# Mutations in a nanobody against a Pyrobaculum DUF35 protein

The target was a DUF35 domain-containing protein from Pyrobaculum.

Target sequence: MFILVARCTKCGSEFELSESCPNGHPPPYALRVKLRDCEVRDFERFALLPSFVQQLVLTSIEVGEAEGQLLPILLRLRDYGVVVCN

Starting nanobody, numbered sequentially along the chain: QVQLVESGGGLVQPGGSLRLSCVASGFTFSSSIFIYAGWFRQAPGKEREGLSLISNGPRGTTSYSDSVKGRFTISRDNAKNTVYLQMNSLKPEDTAVYYCVAKLDSPLLDGLYWGQGTQVTVSS

A model of the two together, with the target as the first chain:
């Protein structure tokens, strides 16, 4: 599952998108995507992606998070069954 | 030049085990150009099937297809520049040629590289 959180750029605290930094720091906040129990399932289709996309996806899975900019790609890969999250 | 050489295939009875090895040359698994290694197989008259992948991250994240999850384990040994596929609880439907692959990303070596394949036959 992809979970969206806000991250304070001043202290690194993470919180729900509707909330503000618990340490009182004002927006803007960074959008982060949390990946839980994700893996590549369709290796044939995955291998056809641009090389930098393959690397970003594998890094995101290993770390368990991605920058918000990657979210549209991650959603498409999930919808096509290339990446699966439990 | 990039080369992947599989070994460890052969004839095995149902329920048996085999360990495939794939030795890489022309690059190292510690190199930043190395993205992932994996295993594919192809049985006669069937489409090629991706089985497993191991990434070049610090944790070496692994993935498996539903057809082999729980029975097969991918691993690698960077010191030996080798990736392995431990195959347990083998079934006749696992009979295929097994291919080692490596994904590289550099100006000169970009692409998915394939080994020659090693035959695995599960019978009798």
């Amino acid at each position: 599952m992809f979970i969206l959180v806000a991250r304070c750029t001043k202290c690194g605290s993470e919180f729900e998108l509707s909330e503000s930094c618990p340490n009182g720091h004002p927006p803007p906040y960074a959008l982060r995507v949390k990946l839980r129990d994700c893996e590549v399932r369709d290796f044939e289709r995955f291998a056809l992606l641009p090389s930098f996309v393959q690397q970003l996806v594998l890094t995101s899975i290993e770390v368990g998070e991605a920058e918000g900019q990657l979210l549209p790609i991650l959603l498409r890969l999930r919808d096509y069954g290339v990446v699966v999250c439990n | 030049q990039v080369q992947l050489v599989e070994s460890g295939g052969g004839l095995v009875q149902p329920g048996g085990s085999l360990r495939l090895s794939c030795v890489a040359s022309g690059f190292t698994f510690s190199s930043s150009i190395f993205i992932y290694a994996g295993w594919f197989r192809q049985a006669p008259g069937k489409e090629r099937e991706g089985l497993s992948l191991i990434s070049n991250g610090p944790r070496g994240t692994t993935s498996y297809s539903d057809s082999v999850k729980g029975r097969f384990t991918i691993s690698r040994d960077n010191a030996k520049n080798t990736v392995y596929l431990q195959m347990n609880s083998l079934k006749p439907e696992d009979t295929a040629v097994y291919y080692c692959v490596a994904k590289l990303d550099s100006p000169l070596l970009d692409g998915l590289y394939w080994g020659q394949g090693t035959q695995v036959t599960v019978s009798s």

Every structure and effect reported here was computed rather than measured.

## Step 1: Lys103 to His

The nanobody's Lys103, in CDR3, lay against target Ser51 and hydrogen-bonded to it. With histidine there, the design ranked lower than the start, which remained the current lead. The complex could not be modelled reliably, leaving the cause unclear.

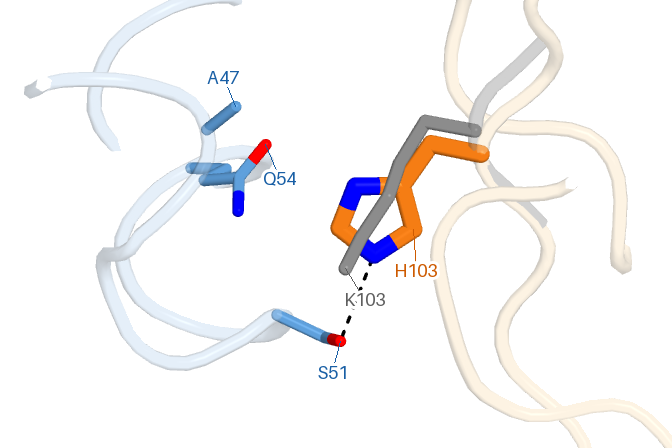
Lys103 (gray) to His (orange), with target Ala47, Ser51 and Gln54 in blue. Each close-up shows one of several predicted models, with close polar atoms joined by dashes; a bond that most other predictions lack is treated as absent in the text.

## Step 2: Asp105 to Thr

Asp105, also in CDR3, rested on target Ser51. The threonine variant was predicted to bind more tightly and became the current lead. Threonine only grazed target Ser51 and Gln55, so the benefit probably came from removing a negative charge.

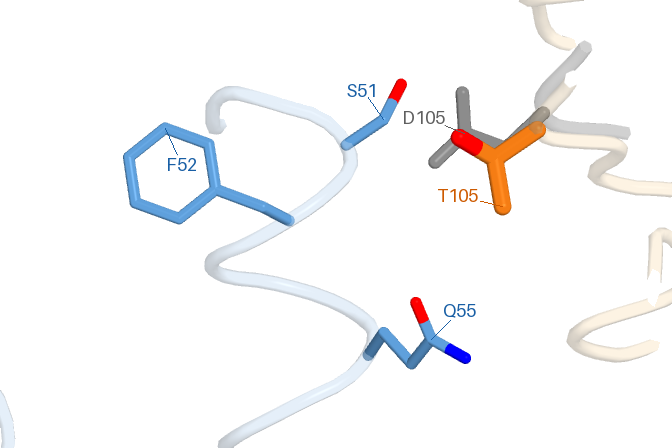
Asp105 to Thr, with target Ser51, Phe52 and Gln55.

## Step 3: Ser55 to Leu

Ser55 in CDR2 hydrogen-bonded to target Glu62. Leucine made predicted binding much weaker. It touched target Leu58 instead, while binder Tyr36 and Leu53 lost contact with target Phe46. Its branched shape may have unsettled the neighbouring packing.

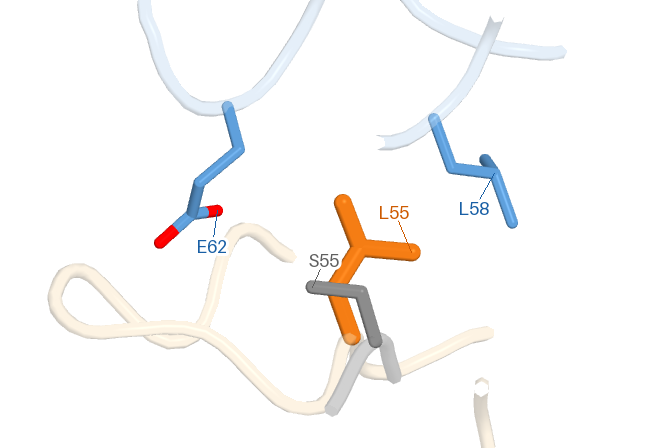
Ser55 to Leu, with target Leu58 and Glu62.

## Step 4: Pro58 to Arg

The binder's Pro58, in CDR2, made only glancing contact with target Glu62. Arginine left the ranking about level and was not kept. It formed no salt bridge, and binder Arg59 lost its Glu62 contacts, suggesting that these mattered little.

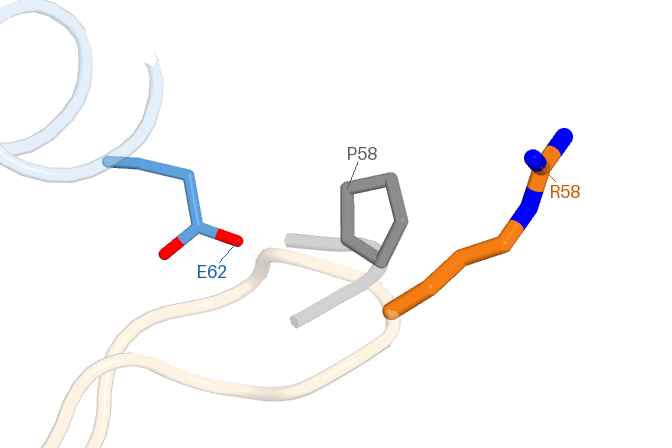
Pro58 to Arg, with target Glu62.

## Step 5: Asp110 to Tyr

Asp110 in CDR3 formed a hydrogen bond with target Ser51. Mutation to tyrosine was predicted to be harmful. Tyrosine kept that bond and added packing, but binder Lys103 lost contact with target Gln54. Aspartate's small size or charge may have helped organize the loop.

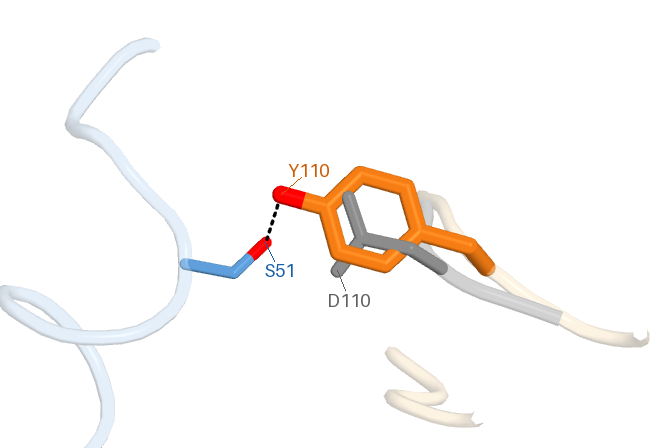
Asp110 to Tyr, with target Ser51.

## Step 6: Tyr36 to Met

Tyr36 in CDR1 sat against target Phe46 and Leu58 and hydrogen-bonded to Gln54. The methionine variant ranked far lower. No dependable binding geometry emerged, although losing both the ring and its hydroxyl was a plausible cause.

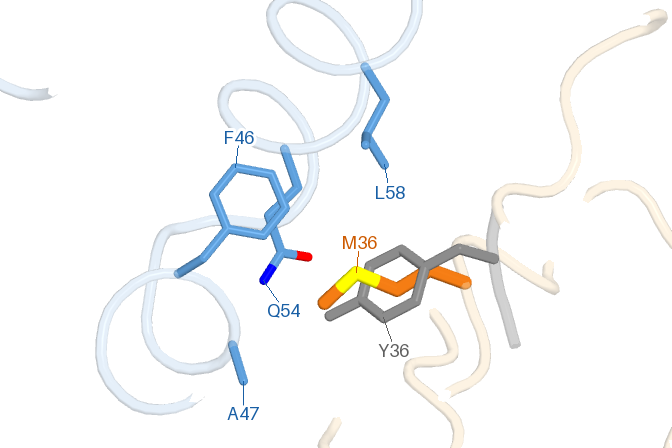
Tyr36 to Met, with target Phe46, Ala47, Gln54 and Leu58.

## Step 7: Gly57 to Asn

Gly57 in CDR2 lightly brushed target Glu62. Asparagine was predicted to be harmless but was not adopted. It touched Glu62 and hydrogen-bonded to the backbone of target Leu58, while binder Ser55 and Arg59 each lost a bond to Glu62. These changes may have cancelled out.

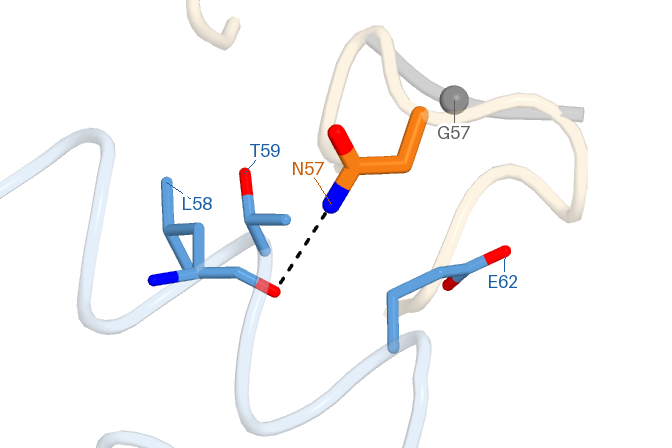
Gly57 to Asn, with target Leu58, Thr59 and Glu62.

## Step 8: Lys103 to Tyr

In the current lead, Lys103 hydrogen-bonded to target Ser51 and lay along Ser51 and Gln54. Tyrosine was strongly disfavored by the calculation. The nanobody's placement was too uncertain for contacts to explain the drop.

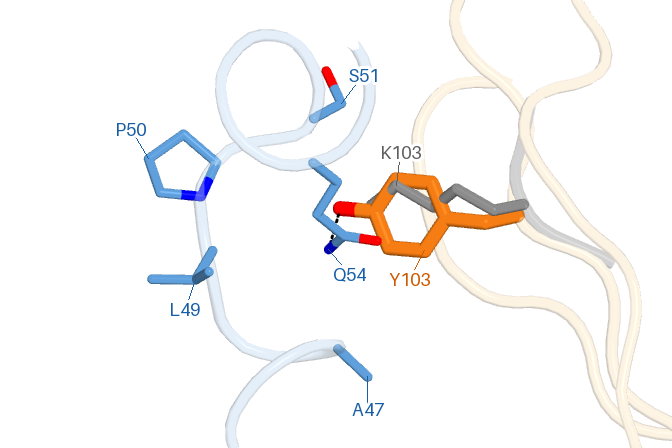
Lys103 to Tyr, with target Ala47, Leu49, Pro50, Ser51 and Gln54.

## Step 9: Tyr36 to Asn

Asparagine replaced Tyr36, which spanned target Phe46, Gln54 and Leu58. The variant was predicted to bind more weakly. Asparagine retained the Gln54 hydrogen bond and Leu58 contact but missed Phe46, and several other contacts shifted. Keeping the bond may explain why it cost less than methionine.

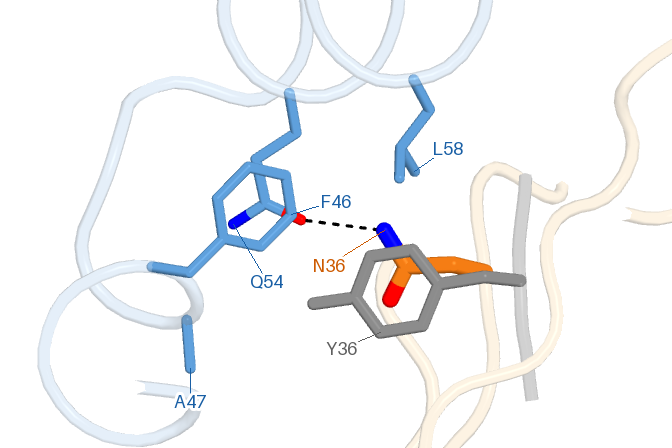
Tyr36 to Asn, with target Phe46, Ala47, Gln54 and Leu58.

## Step 10: Ser55 to Phe

Ser55, a hydrogen-bond partner of target Glu62, was changed to phenylalanine. This design ranked higher and became the current lead, carrying Thr105 forward. The ring covered target Leu58, Thr59 and Glu62; binder Thr61 gained packing against Glu62, though Leu53 left target Phe46. Broad contact with the helix probably repaid the lost bond, as leucine's narrower contact had not.

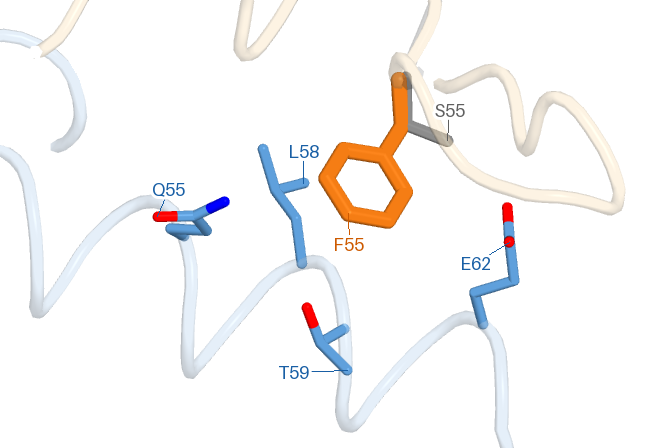
Ser55 to Phe, with target Gln55, Leu58, Thr59 and Glu62.

## Step 11: Gly60 to Asn

Gly60 in CDR2 hydrogen-bonded through its backbone to target Glu62. Predicted binding was essentially unchanged with asparagine, so glycine stayed. The bond persisted, and the added side chain apparently contributed little.

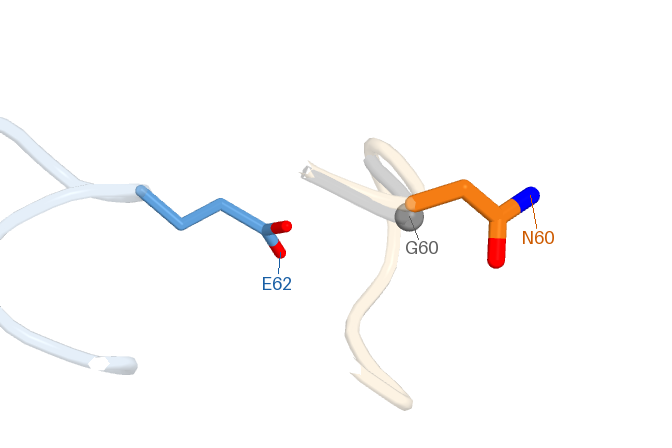
Gly60 to Asn, with target Glu62.

## Step 12: Asp110 to Gly

Asp110, still hydrogen-bonded to target Ser51, was mutated to glycine. The design ranked lower. Glycine had no lasting contact with the target. Since tyrosine had kept the bond yet also ranked lower, aspartate probably supplied something more, perhaps a charge that steadied CDR3.

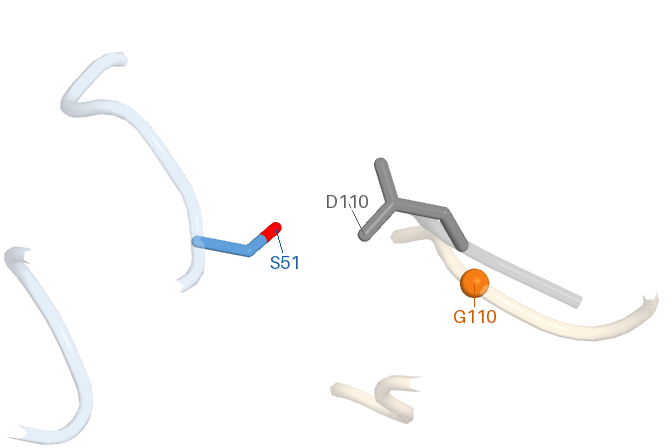
Asp110 to Gly, with target Ser51.

## Step 13: Arg59 to Gly

Arg59 in CDR2 leaned on target Glu62 and hydrogen-bonded to it through both backbone and side chain. The glycine variant ranked about the same and was not retained. Only the backbone bond survived, implying that the side chain was dispensable.

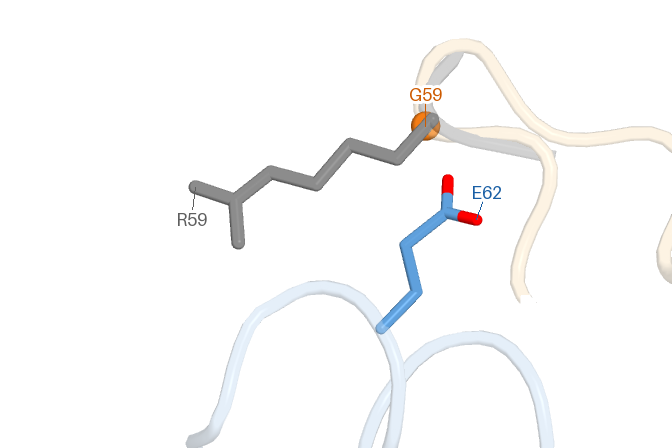
Arg59 to Gly, with target Glu62.

## Step 14: Tyr36 to Val

Valine took the place of Tyr36, which contacted target Phe46, Gln54 and Leu58. Predicted binding was far weaker. The modelled complex was unreliable, but a short, nonpolar side chain presumably could replace neither tyrosine's reach nor its hydrogen bond.

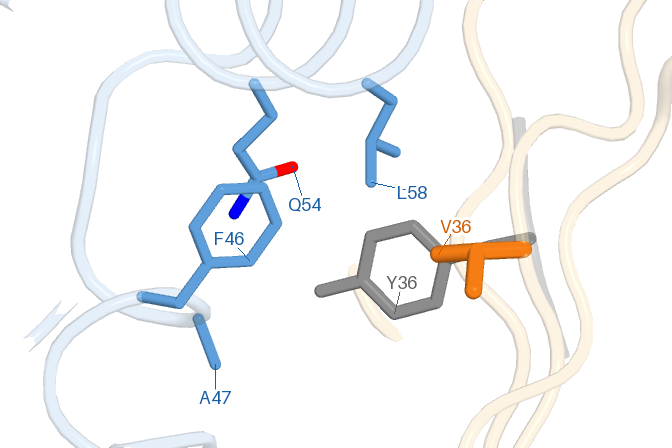
Tyr36 to Val, with target Phe46, Ala47, Gln54 and Leu58.

## Step 15: Lys103 to Tyr

Lys103, touching target Ser51 and Gln54, was again changed to tyrosine, now alongside Phe55. The mutation was disfavored by the calculation. The ring met target Ala47, Ser51 and Gln54 and hydrogen-bonded to Gln54, while binder Thr105 gained a bond to Ser51. These added contacts did not explain the decline; lysine's charge or flexibility may have mattered more.

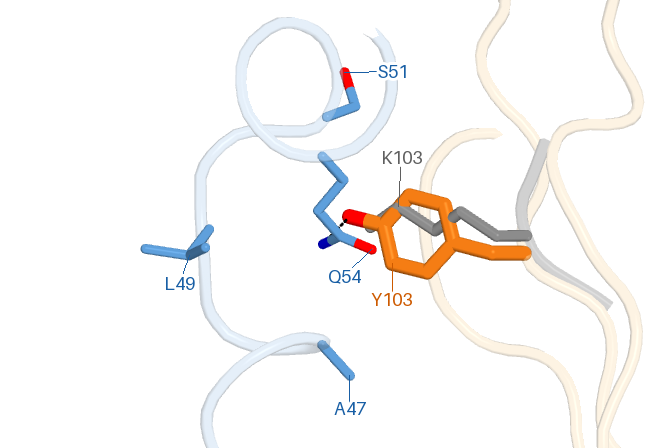
Lys103 to Tyr, with target Ala47, Leu49, Ser51 and Gln54.

## Step 16: Thr105 to Phe

Thr105 only skimmed target Ser51 and Gln55. Phenylalanine was predicted to be helpful and joined Phe55 in the current lead. Its ring settled against target Ser51 and Phe52, probably burying nonpolar surface that threonine had left exposed.

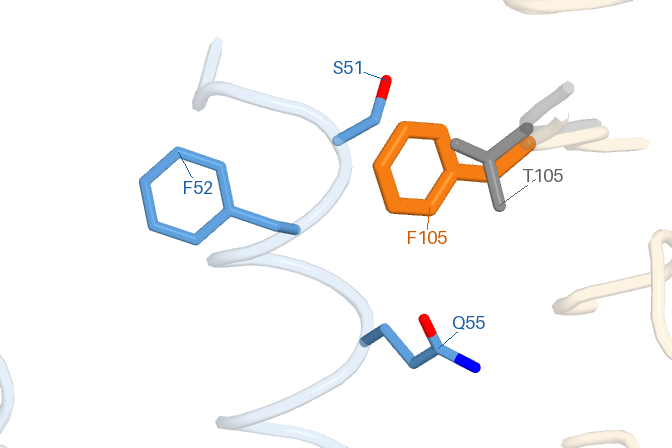
Thr105 to Phe, with target Ser51, Phe52 and Gln55.

## Step 17: Phe105 to Met

Phe105, resting on target Ser51 and Phe52, was exchanged for methionine. The ranking hardly moved, and phenylalanine stayed. Methionine reached both residues and also target Gln55, suggesting that hydrophobic bulk mattered here more than aromaticity.

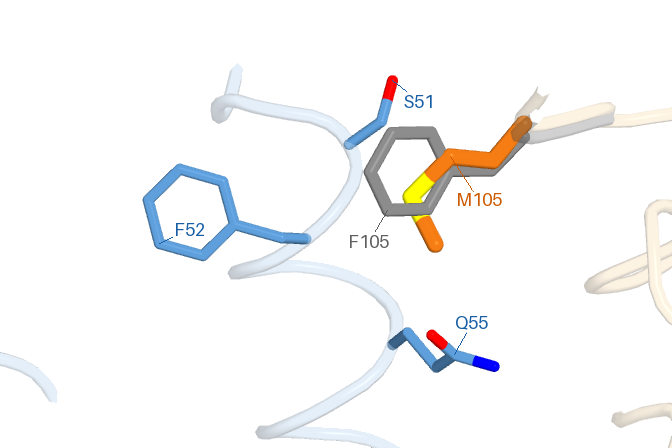
Phe105 to Met, with target Ser51, Phe52 and Gln55.

## Step 18: Phe55 to Asn

Phe55 lay across target Leu58, Thr59 and Glu62. The asparagine variant was predicted to bind much more weakly. It touched Leu58 and hydrogen-bonded to Glu62 but missed Thr59, and binder Gly60 and Thr61 each lost a Glu62 contact. A polar bond seemed a poor substitute for the ring's coverage.

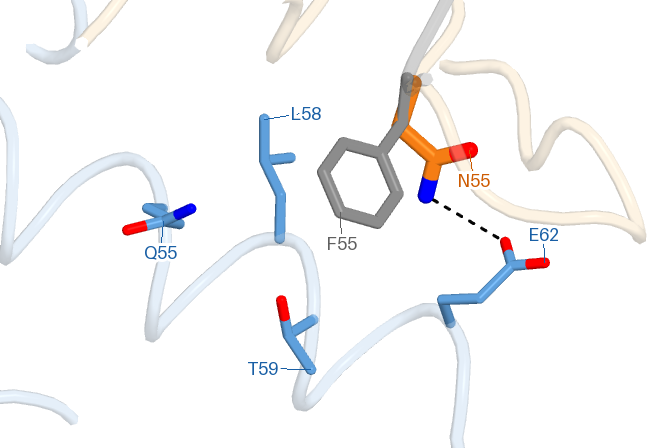
Phe55 to Asn, with target Gln55, Leu58, Thr59 and Glu62.

## Step 19: Phe105 to Glu

Glutamate replaced Phe105, which contacted target Ser51 and Phe52. The design ranked far lower. Glutamate hydrogen-bonded to Ser51 but gave up Phe52. Together with the starting aspartate, this suggested that an acidic group suited the patch poorly, perhaps because it is costly to strip of water.

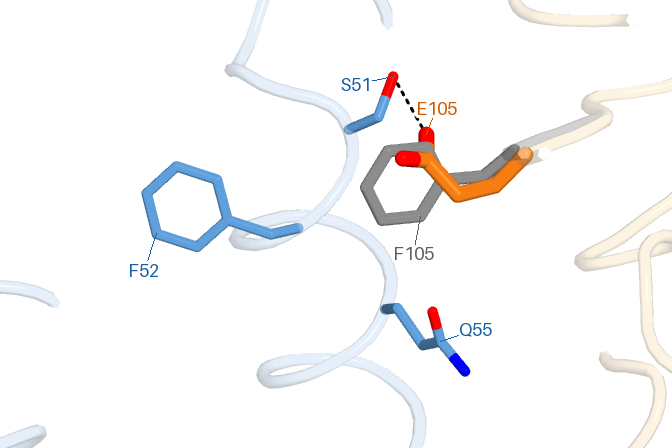
Phe105 to Glu, with target Ser51, Phe52 and Gln55.

## Final design: Ser55 to Phe and Asp105 to Phe

The best design carried these two mutations, ranked far higher than the start and had a confidently predicted interface.

Final sequence: QVQLVESGGGLVQPGGSLRLSCVASGFTFSSSIFIYAGWFRQAPGKEREGLSLIFNGPRGTTSYSDSVKGRFTISRDNAKNTVYLQMNSLKPEDTAVYYCVAKLFSPLLDGLYWGQGTQVTVSS

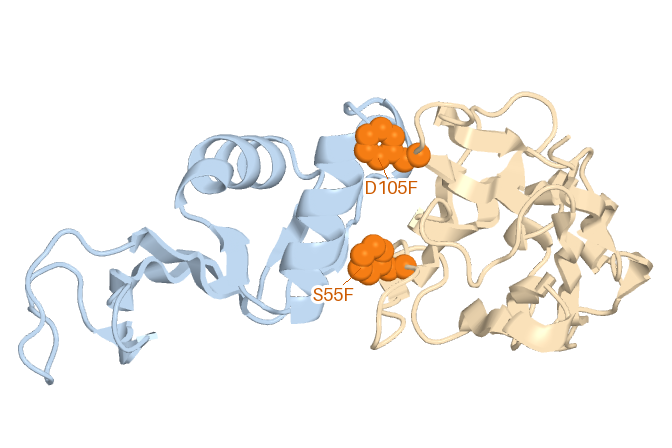
The final complex, with the target pale blue, the binder pale orange, and Phe55 and Phe105 as orange spheres.

The predictions favored large hydrophobic side chains along the target's helical surface from Ser51 to Glu62. Binder position 55 did best with an aromatic ring spanning target Leu58, Thr59 and Glu62, while position 105 accepted phenylalanine or methionine against target Phe52.

They also favored keeping binder Tyr36, which combined packing on target Phe46 and Leu58 with a bond to Gln54, and the charged Lys103 and Asp110, both bonded to target Ser51. Binder Phe40 and Leu53 covered target Phe43, and binder Asp66 and Lys69 formed salt bridges with target Arg41 and Glu39, respectively, although these positions went untested. Single mutations at binder positions 57 to 60 made little difference.

The calculation disfavored acidic residues at binder position 105, leucine or asparagine at 55, and every replacement tried at 36, 103 and 110, even those that added contacts.